The surface this nanobody covers on A-type ATP synthase subunit C (atpC) from Archaeoglobus fulgidus is mostly helical, with a few loops, and mixes charged side chains with hydrophobic ones. All structures and binding effects described here are computed estimates, untested by experiment.

The target sequence is: MITMIYKGNRAAWAYIVARTKVMKSRLLKPEDFRKLLNMEFDEIVRYIGETEYKKEIDELGYKFTGPRLLDHALYANLARTYRKLIEVSFGASKFLIMKYLEKWDVWNIINIIRGKMANVQPEVVDDILVPAGERDMDFWKTLLVKDIEEIVKSFEGTPYYEPLSKIGSEDMSKIEDGLYKVYYRELLKLNPSDFAMKLFLDFIKMEIDIRNVKTLLRLKAEDATPDEIMECTIPGGYELTEEELRKLAAMPIDEMIKALEGYWFWNDVQIEGKEVAAVEIEFDKVWIKTISKRASNYPLSILPVLQYIVLKKVEVDNLRVLGWGKYYGLPSEEIERQMVIL

The starting nanobody, of 124 residues, is: QVQLQESGGGLVQAGGSLRLSCTTSGRTLSTYAFSWFRQAPGEEREFVGAISSSGGRTKYADSVKGRFTISRDNAKNTFYLQMNSLKTEDTAVYYCAAKHVWRWFVKPLEYDYWGQGTQVTVSS

Co-folded model of the target and the binder:
Amino acid sequence: MITMIYKGNRAAWAYIVARTKVMKSRLLKPEDFRKLLNMEFDEIVRYIGETEYKKEIDELGYKFTGPRLLDHALYANLARTYRKLIEVSFGASKFLIMKYLEKWDVWNIINIIRGKMANVQPEVVDDILVPAGERDMDFWKTLLVKDIEEIVKSFEGTPYYEPLSKIGSEDMSKIEDGLYKVYYRELLKLNPSDFAMKLFLDFIKMEIDIRNVKTLLRLKAEDATPDEIMECTIPGGYELTEEELRKLAAMPIDEMIKALEGYWFWNDVQIEGKEVAAVEIEFDKVWIKTISKRASNYPLSILPVLQYIVLKKVEVDNLRVLGWGKYYGLPSEEIERQMVIL
Amino acid sequence: QVQLQESGGGLVQAGGSLRLSCTTSGRTLSTYAFSWFRQAPGEEREFVGAISSSGGRTKYADSVKGRFTISRDNAKNTFYLQMNSLKTEDTAVYYCAAKHVWRWFVKPLEYDYWGQGTQVTVSS
């Protein structure tokens, strides 16, 4: 049994945390993004070609140009970075890292199916695949040429089969939500038997809260019914339990917003006068601040590793928004509004 | 259950005009950005234009700039594509799509909801 192999202790975590600290030191800093916001698209590509993304830019530059080069390089670097983290981990740290990163299988499934339904060429879907979960790139490339029925069959015997088997009988958005519900449900089955597992599970539950508060606010702004809201939320939050979500979903929006002030994520959130998209970015900033503080409080644990995993993804997202925004000639102010920078 | 449905397609002569509508059923999707795409037989789905959730920002493909206009009426839960000065190369199935996070991407992979499409045929 995996849960019987290792006890997390502070000395056992020191190695992976030290490796993670080195990797974290290579993340782009706010001053890098300040410079990038003043660059044109080609300058941005050259700039990141002198960073951790050099390998991918050099290797892919002969095949791809423009925004496809950027997308492919960013997601390939993300995958290589996550696989490196798994490679240098062992025992309990490796187990938890692999379980957390399994969400990238969900990412790949969703994008392959979206590509089939929108008649997107397989090679374009390949640009954004991230083979960082359970399955390797050979598996994903095989799926790119299969039809939907064959793709669904490839997941028989896994928990993901259940939502996938409903393709054709339910909305695709419900299928995608179902895949993430399976991912989180399987994580929440882990037993909080020791402190390391408790820190991991609390992180997962708080991540679910951030996801759910964004869903709640968006759907309330759209006048969704309480039942519609509950259908779109993930069970198992830290403070936003299913019972709490039902109560909030039933309130008028002004009463609900006042009630939200009592939850852990309502720290320095600024929502007045903002569009829903801007409010969602505020909660993303709250999440980053929170995971960073908790990692600081538990520096010899899984938390610094999970913090890095999240920060790397945020960097990739920011670079993608930046590059595509510049390529299409958006004003820097508009691009910056869509980025998560602290 | 949210569904998008296009209407207003049909046969029109070159130089003519059509207005396509996209209506949501279920929730209004008032916080979503909307885009029009089109696809000719054997071709990839092509971006036509997009409108932000507030309606304050629009973007058009170069091939349709000055001829096509996108608008939205949130009170009616309806999004429009006004097509003027139609050309035979505008012949395609036109799709409405919605995404809940506004980002300036033209890729079909970024869209959460799609309509079934409506045929526009431009004859010479």
């Amino acid at each position: 049994m995996i849960t019987m192999i290792y006890k997390g202790n502070r000395a056992a975590w020191a190695y992976i945390v030290a490796r993670t600290k080195v990797m974290k030191s290579r993340l782009l800093k706010p001053e890098d993004f300040r410079k990038l916001l003043n660059m044109e698209f080609d300058e941005i590509v050259r700039y990141i070609g002198e960073t951790e993304y050099k390998k991918e830019i050099d290797e892919l530059g002969y095949k791809f140009t423009g925004p496809r080069l950027l997308d492919h390089a960013l997601y390939a670097n993300l995958a290589r970075t996550y696989r490196k983290l798994i490679e240098v981990s062992f025992g309990a740290s490796k187990f938890l890292i692999m379980k957390y990163l399994e969400k990238w299988d969900v990412w790949n499934i969703i994008n392959i199916i979206r590509g089939k339904m929108a008649n997107v060429q397989p090679e374009v879907v390949d640009d954004i695949l991230v083979p960082a979960g359970e399955r390797d790139m050979d598996f994903w490339k095989t799926l790119l040429v299969k039809d939907i029925e064959e793709i669904v069959k490839s997941f028989e015997g896994t928990p993901y089969y259940e939502p996938l088997s409903k393709i054709g009988s339910e909305d695709m958005s419900k299928i995608e939500d179902g895949l993430y519900k399976v991912y989180y449900r399987e994580l929440l089955k882990l037993n909080p038997s020791d402190f390391a597992m408790k820190l991991f599970l609390d992180f997962i539950k708080m991540e679910i809260d951030i996801r759910n508060v964004k869903t709640l606010l968006r759907l309330k702004a759209e006048d969704a019914t309480p039942d519609e809201i509950m259908e779109c939320t993930i069970p198992g939050g830290y403070e936003l339990t299913e019972e709490e979500l039902r109560k909030l979903a039933a309130m008028p929006i002004d009463e609900m917003i006042k009630a939200l002030e009592g939850y852990w994520f309502w720290n320095d959130v600024q929502i007045e006068g903002k569009e829903v998209a801007a409010v969602e970015i505020e909660f993303d900033k709250v999440w980053i601040k929170t995971i960073s503080k908790r990692a600081s409080n538990y520096p010899l644990s899984i938390l610094p590793v999970l913090q890095y995993i999240v920060l790397k993804k945020v960097e990739v997202d920011n670079l993608r928004v930046l590059g595509w925004g510049k390529y299409y000639g958006l004003p820097s102010e508009e691009i910056e509004r869509q980025m998560v920078i602290l | 259950q949210v569904q998008l449905q296009e209407s207003g397609g049909g046969l029109v002569q070159a130089g003519g005009s059509l207005r396509l509508s996209c209506t949501t059923s279920g929730r209004t999707l008032s916080t979503y950005a909307f885009s029009w795409f089109r696809q000719a037989p054997g071709e990839e789905r092509e971006f036509v234009g997009a409108i932000s959730s507030s309606g304050g920002r629009t973007k058009y493909a170069d091939s349709v700039k000055g001829r096509f206009t996108i608008s939205r009426d949130n009170a009616k839960n309806t999004f429009y594509l006004q097509m003027n000065s139609l050309k035979t190369e505008d012949t395609a199935v036109y799709y409405c799509a919605a995404k809940h996070v506004w980002r300036w991407f033209v890729k079909p992979l970024e869209y959460d909801y799609w309509g079934q499409g409506t045929q526009v045929t431009v004859s010479s």

Residues are numbered sequentially along each chain, not by an antibody scheme. Each step mutates the running best and is compared with it.

Under H100W/R103I, both in CDR3, the interface is predicted to become neither stronger nor weaker. The binder's His100 rests against target Arg218; tryptophan keeps that contact, reaches Val276 and Ala277, and hydrogen-bonds to Glu280. Binder Ile103 touches target Val321, as the arginine does, and adds Leu330 and Gln338. These extra contacts bring no net benefit, so the starting design remains the running best.

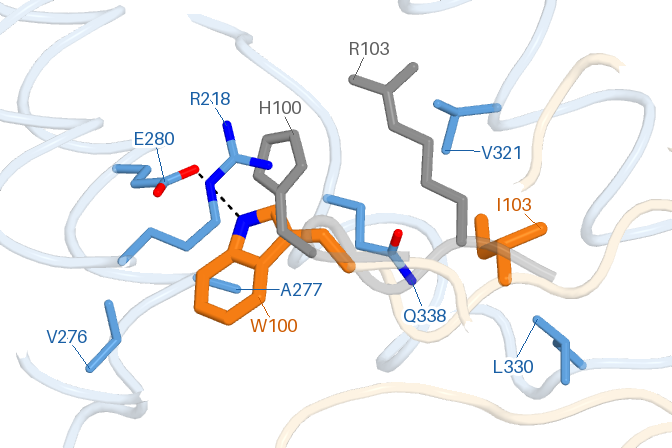
H100W/R103I, with old side chains in gray, new ones in orange, and target residues including Arg218, Glu280 and Val321 in blue. In every panel, a dashed line is a polar contact in that particular model; the text counts only contacts that most of the models share.

If W102E/D112W is applied to CDR3, predicted binding stays flat. The binder's Trp102 lies against target Gln338, whereas glutamate only grazes that area. Binder Asp112 gives up a salt bridge to target Arg114, and its replacement packs against Ile110, Arg114 and Met172 and hydrogen-bonds to Glu176. A loss at one site may offset a gain at the other. Neither mutation is kept.

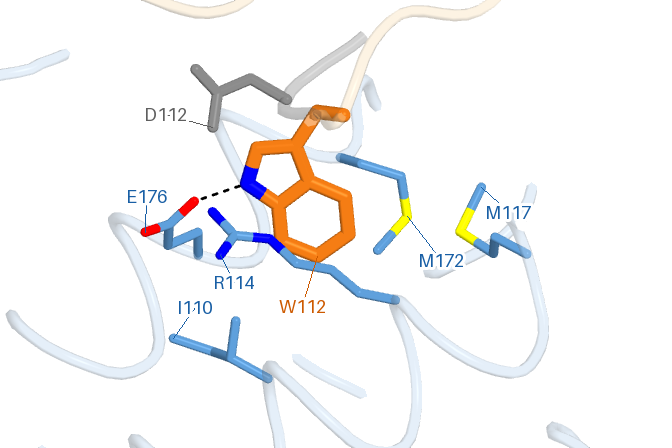
D112W beside target Ile110, Arg114, Met172 and Glu176.

Let's talk about H100Y/K107S, also in CDR3. It is predicted to help binding. Binder Tyr100 stays against target Arg218 and adds a hydrogen bond to Glu280. Binder Lys107 forms a salt bridge with target Asp71 and touches Trp324, but also sits near the positive Arg320; serine makes no steady contact in this model. The new bond, relief of charge repulsion, or both could be responsible. The pair is carried forward as the running best.

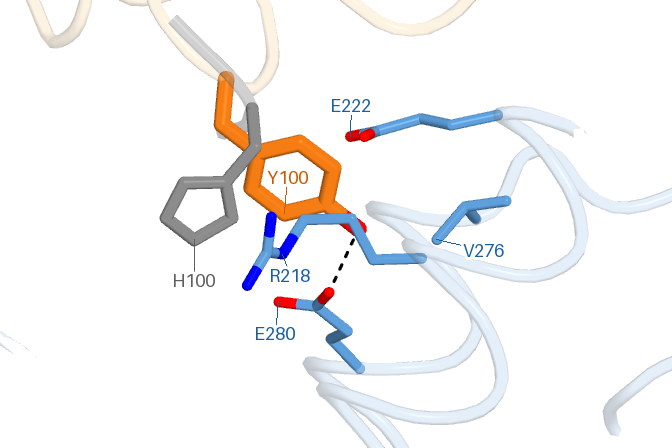
H100Y with target Arg218, Glu222, Val276 and Glu280.

With V106M in CDR3, the modeled interface is about as strong as before. The binder's valine touches target Trp324 and Tyr328. Methionine contacts only Tyr328, to which its backbone also hydrogen-bonds. The longer side chain finds no additional partner, and Val106 stays.

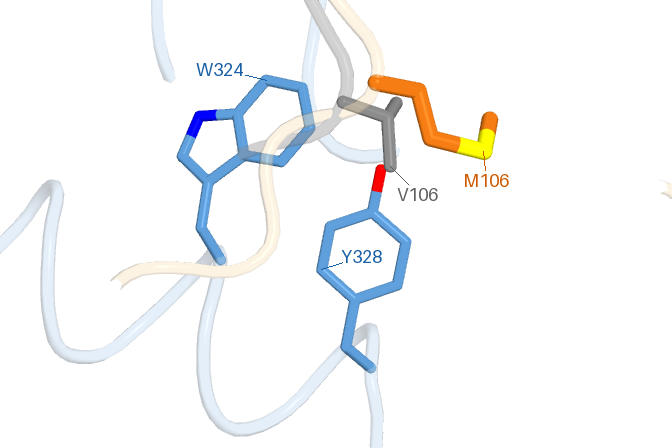
V106M next to target Trp324 and Tyr328.

If CDR1 receives T28Y, binding is expected to hold level. Binder residue 28 makes a backbone-to-backbone hydrogen bond with target Glu222 in both versions, and such a bond needs no particular side chain. The ring adds packing against the same glutamate, apparently of little value, so Thr28 is retained.

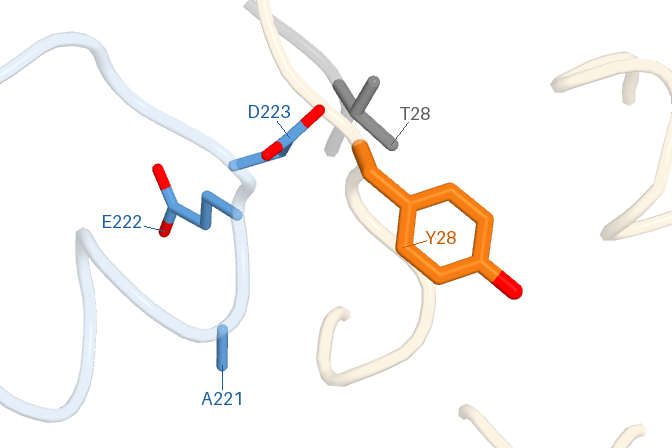
T28Y near target Ala221, Glu222 and Asp223.

Consider K59F, in CDR2. It improves predicted binding. The binder's lysine leans on target Tyr328, while phenylalanine lies against Leu330, Pro331 and Glu334. A nonpolar ring plausibly suits this leucine and proline loop. The binder also shifts its position: its framework Phe47 now meets target Tyr328, and its Thr31 takes over from Thr28 in hydrogen-bonding to target Glu222. The benefit may therefore extend beyond the ring itself. K59F joins the running best.

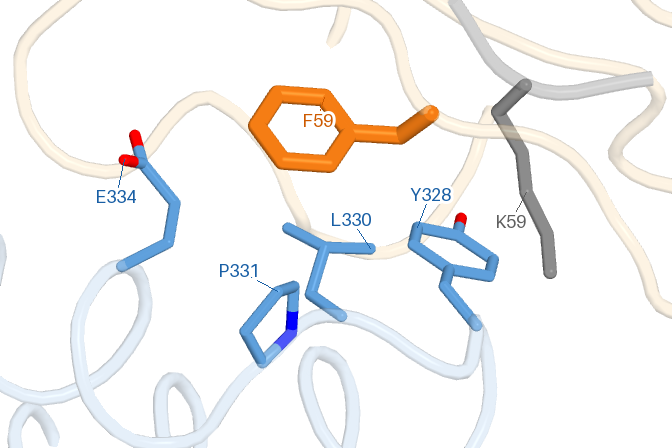
K59F with target Tyr328, Leu330, Pro331 and Glu334.

Under L109T, in CDR3, the computed strength of the interface hardly moves. Binder Leu109 sits on a hydrophobic patch formed by target Val120, Val125 and Ile128. The smaller, more polar threonine keeps both valines and loses Ile128, at no evident cost. The running best keeps its leucine.

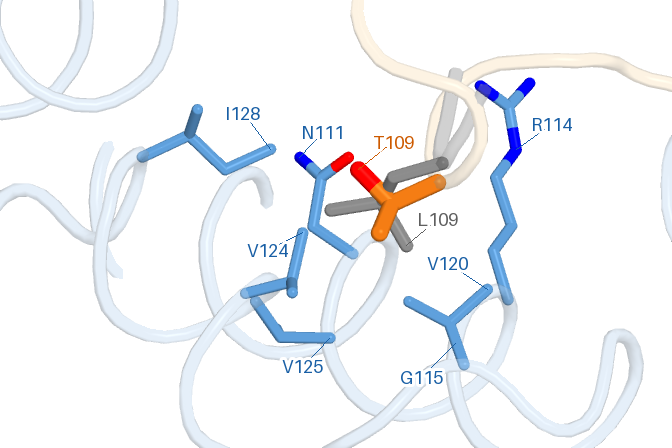
L109T among target Val120, Val124, Val125 and Ile128.

If V101F is applied to CDR3, predicted binding goes down. The binder's valine touches target Val276 and Ala277; phenylalanine leaves Val276 and extends to Glu280 and Ile281. Elsewhere, binder Thr31 loses its hold on target Glu222, and binder Phe59 loses target Pro331, although other CDR1 contacts form. The bulky ring may unsettle the fit of the other loops. Val101 stays.

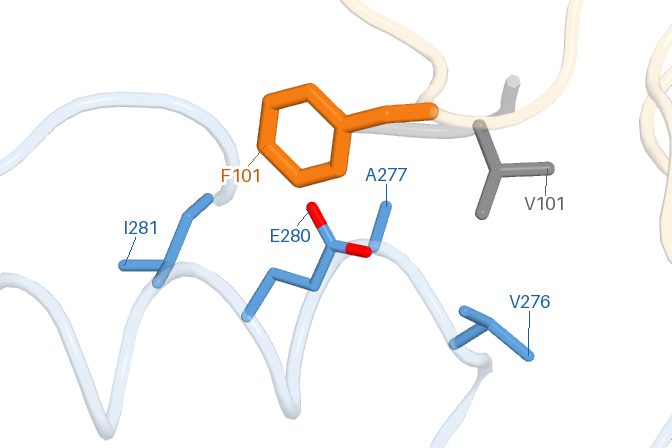
V101F beside target Val276, Ala277, Glu280 and Ile281.

Now take L109V. It helps binding in the model. Binder Val109 keeps the leucine's partners, target Val120, Val125 and Ile128, and adds Asn111 and Val124. Valine resembles threonine in shape but has a methyl in place of the hydroxyl, so it may settle more favorably on this nonpolar patch. L109V is carried forward.

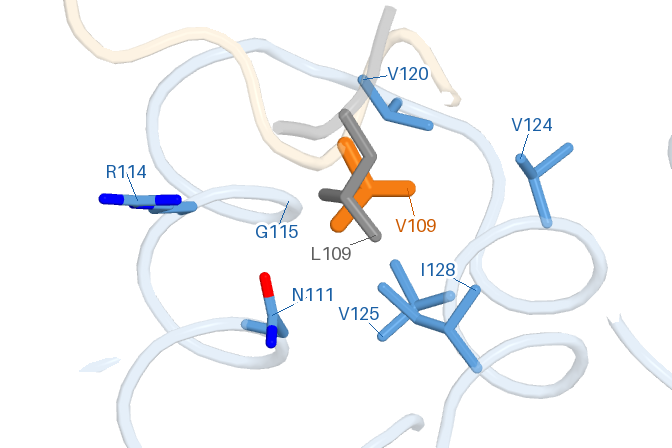
L109V with target Asn111, Val120, Val124, Val125 and Ile128.

Under V109Y, the interface is expected to be neither stronger nor weaker. The binder's tyrosine touches only target Val120 and Val124, while a salt bridge appears elsewhere between binder Arg27 and target Asp171. The local contacts do not explain the tie, which cautions against concluding that this position must be small. Val109 remains.

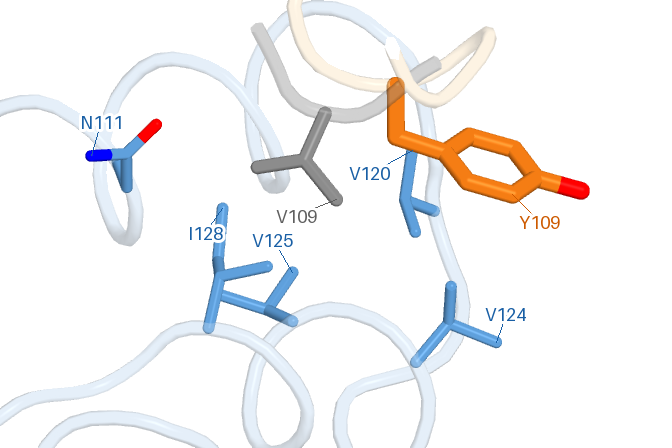
V109Y among target Asn111, Val120, Val124, Val125 and Ile128.

If W102Y is made in CDR3, computed binding goes up. Binder Trp102 spreads over target Ala277, Glu280, Ile281, Gln338 and Val340. Tyrosine keeps just Glu280 and Ile281 but adds a hydrogen bond to Asp284. A hydroxyl well placed against a carboxylate may be worth more here than broad contact. W102Y enters the running best.

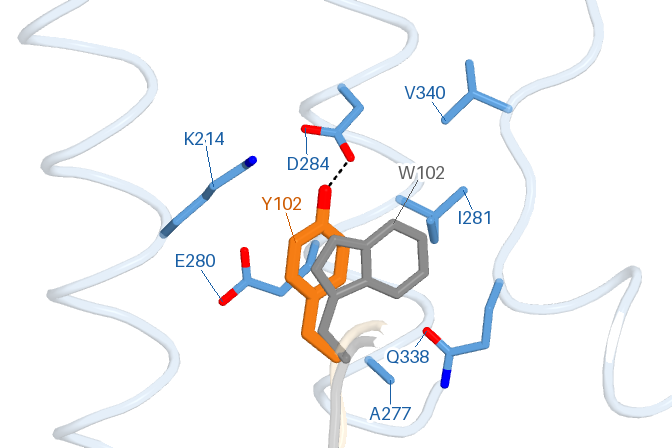
W102Y with target Glu280, Ile281, Asp284 and Gln338.

Let's turn to R27Y/R103Q, spanning CDR1 and CDR3. It leaves predicted binding essentially unchanged. Binder Arg27 forms a salt bridge with target Glu222 but lies near the like-charged Arg218; tyrosine removes both interactions and hydrogen-bonds to Glu222. Binder Gln103 loses the arginine's salt bridge to target Asp317 while preserving the Val321 contact and the backbone-mediated hydrogen bonds with Gln338. These trades may roughly cancel, and neither mutation is kept.

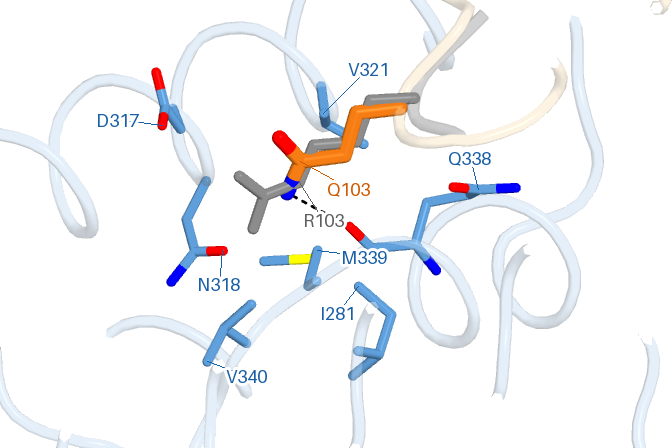
R103Q near target Asp317, Val321 and Gln338.

Under D112Y, in CDR3, the modeled interface keeps about the same strength. The binder's aspartate forms a salt bridge with target Arg114, and tyrosine packs against that residue instead. Aromatic rings often associate well with arginine, which may compensate for the lost charge pair. The running best is unchanged.

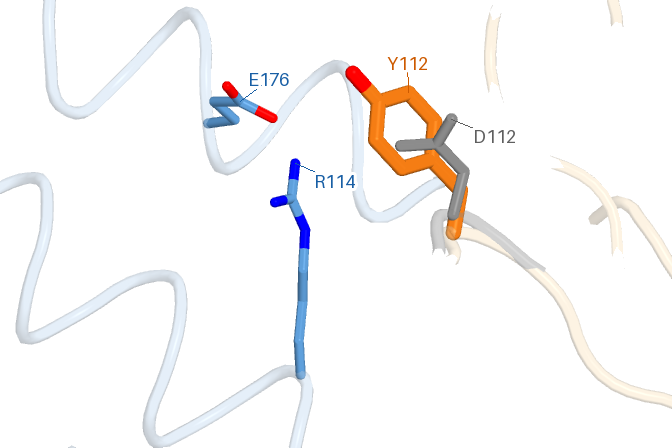
D112Y beside target Arg114 and Glu176.

If D112L is applied instead, binding is again predicted to stay flat. The binder's leucine leaves target Arg114 and touches Met172 and Ser173. The salt bridge thus seems replaceable, but exchanging it brings no advantage, and Asp112 stays.

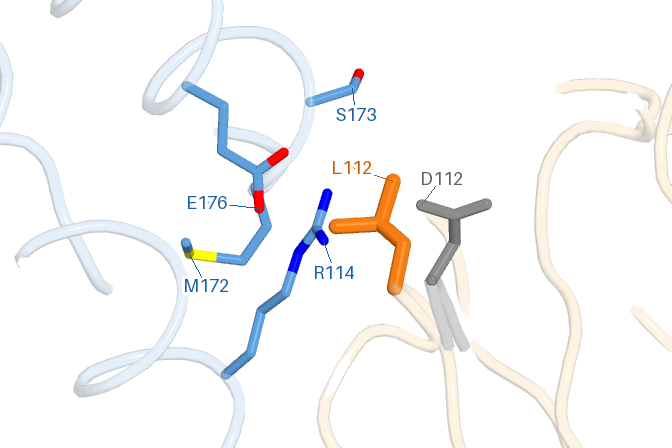
D112L with target Arg114, Met172, Ser173 and Glu176.

The best design overall carries K59F/H100Y/W102Y/K107S/L109V. It is predicted to bind far better than the start, and its interface is modeled with confidence.

Its sequence is: QVQLQESGGGLVQAGGSLRLSCTTSGRTLSTYAFSWFRQAPGEEREFVGAISSSGGRTFYADSVKGRFTISRDNAKNTFYLQMNSLKTEDTAVYYCAAKYVYRWFVSPVEYDYWGQGTQVTVSS

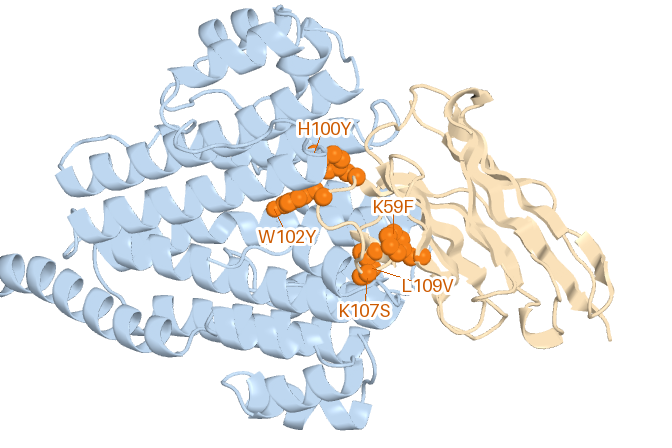
The whole final complex, with the target in pale blue, the binder in pale orange, and the K59F/H100Y/W102Y/K107S/L109V side chains as orange spheres.

The predictions favor a binder whose CDR3 carries most of the interface, with nonpolar side chains on the target's hydrophobic patches. Binder Phe105 lies across target Val321, Trp324, Tyr328 and Leu330, and a phenylalanine at binder position 59 extends that cover to Pro331. On the patch around target Val125, valine at binder position 109 is favored over leucine, though tyrosine does about as well as valine.

Facing target Glu280 and Asp284, the models favor hydrogen-bonding tyrosines at binder positions 100 and 102. The evidence is cleaner at 102, because Tyr100 arrives together with Ser107, which removes a positive charge near target Arg320. Binder Arg103 and Glu110 add salt bridges to target Asp317 and Arg320, respectively, while binder position 112 tolerates acidic, aromatic or aliphatic side chains.

The predictions argue against a bulky ring at binder position 101, where valine fares better than phenylalanine, and show no gain from the larger side chains tried at 28 and 106. On this surface, suitable chemistry appears to count for more than added contact alone.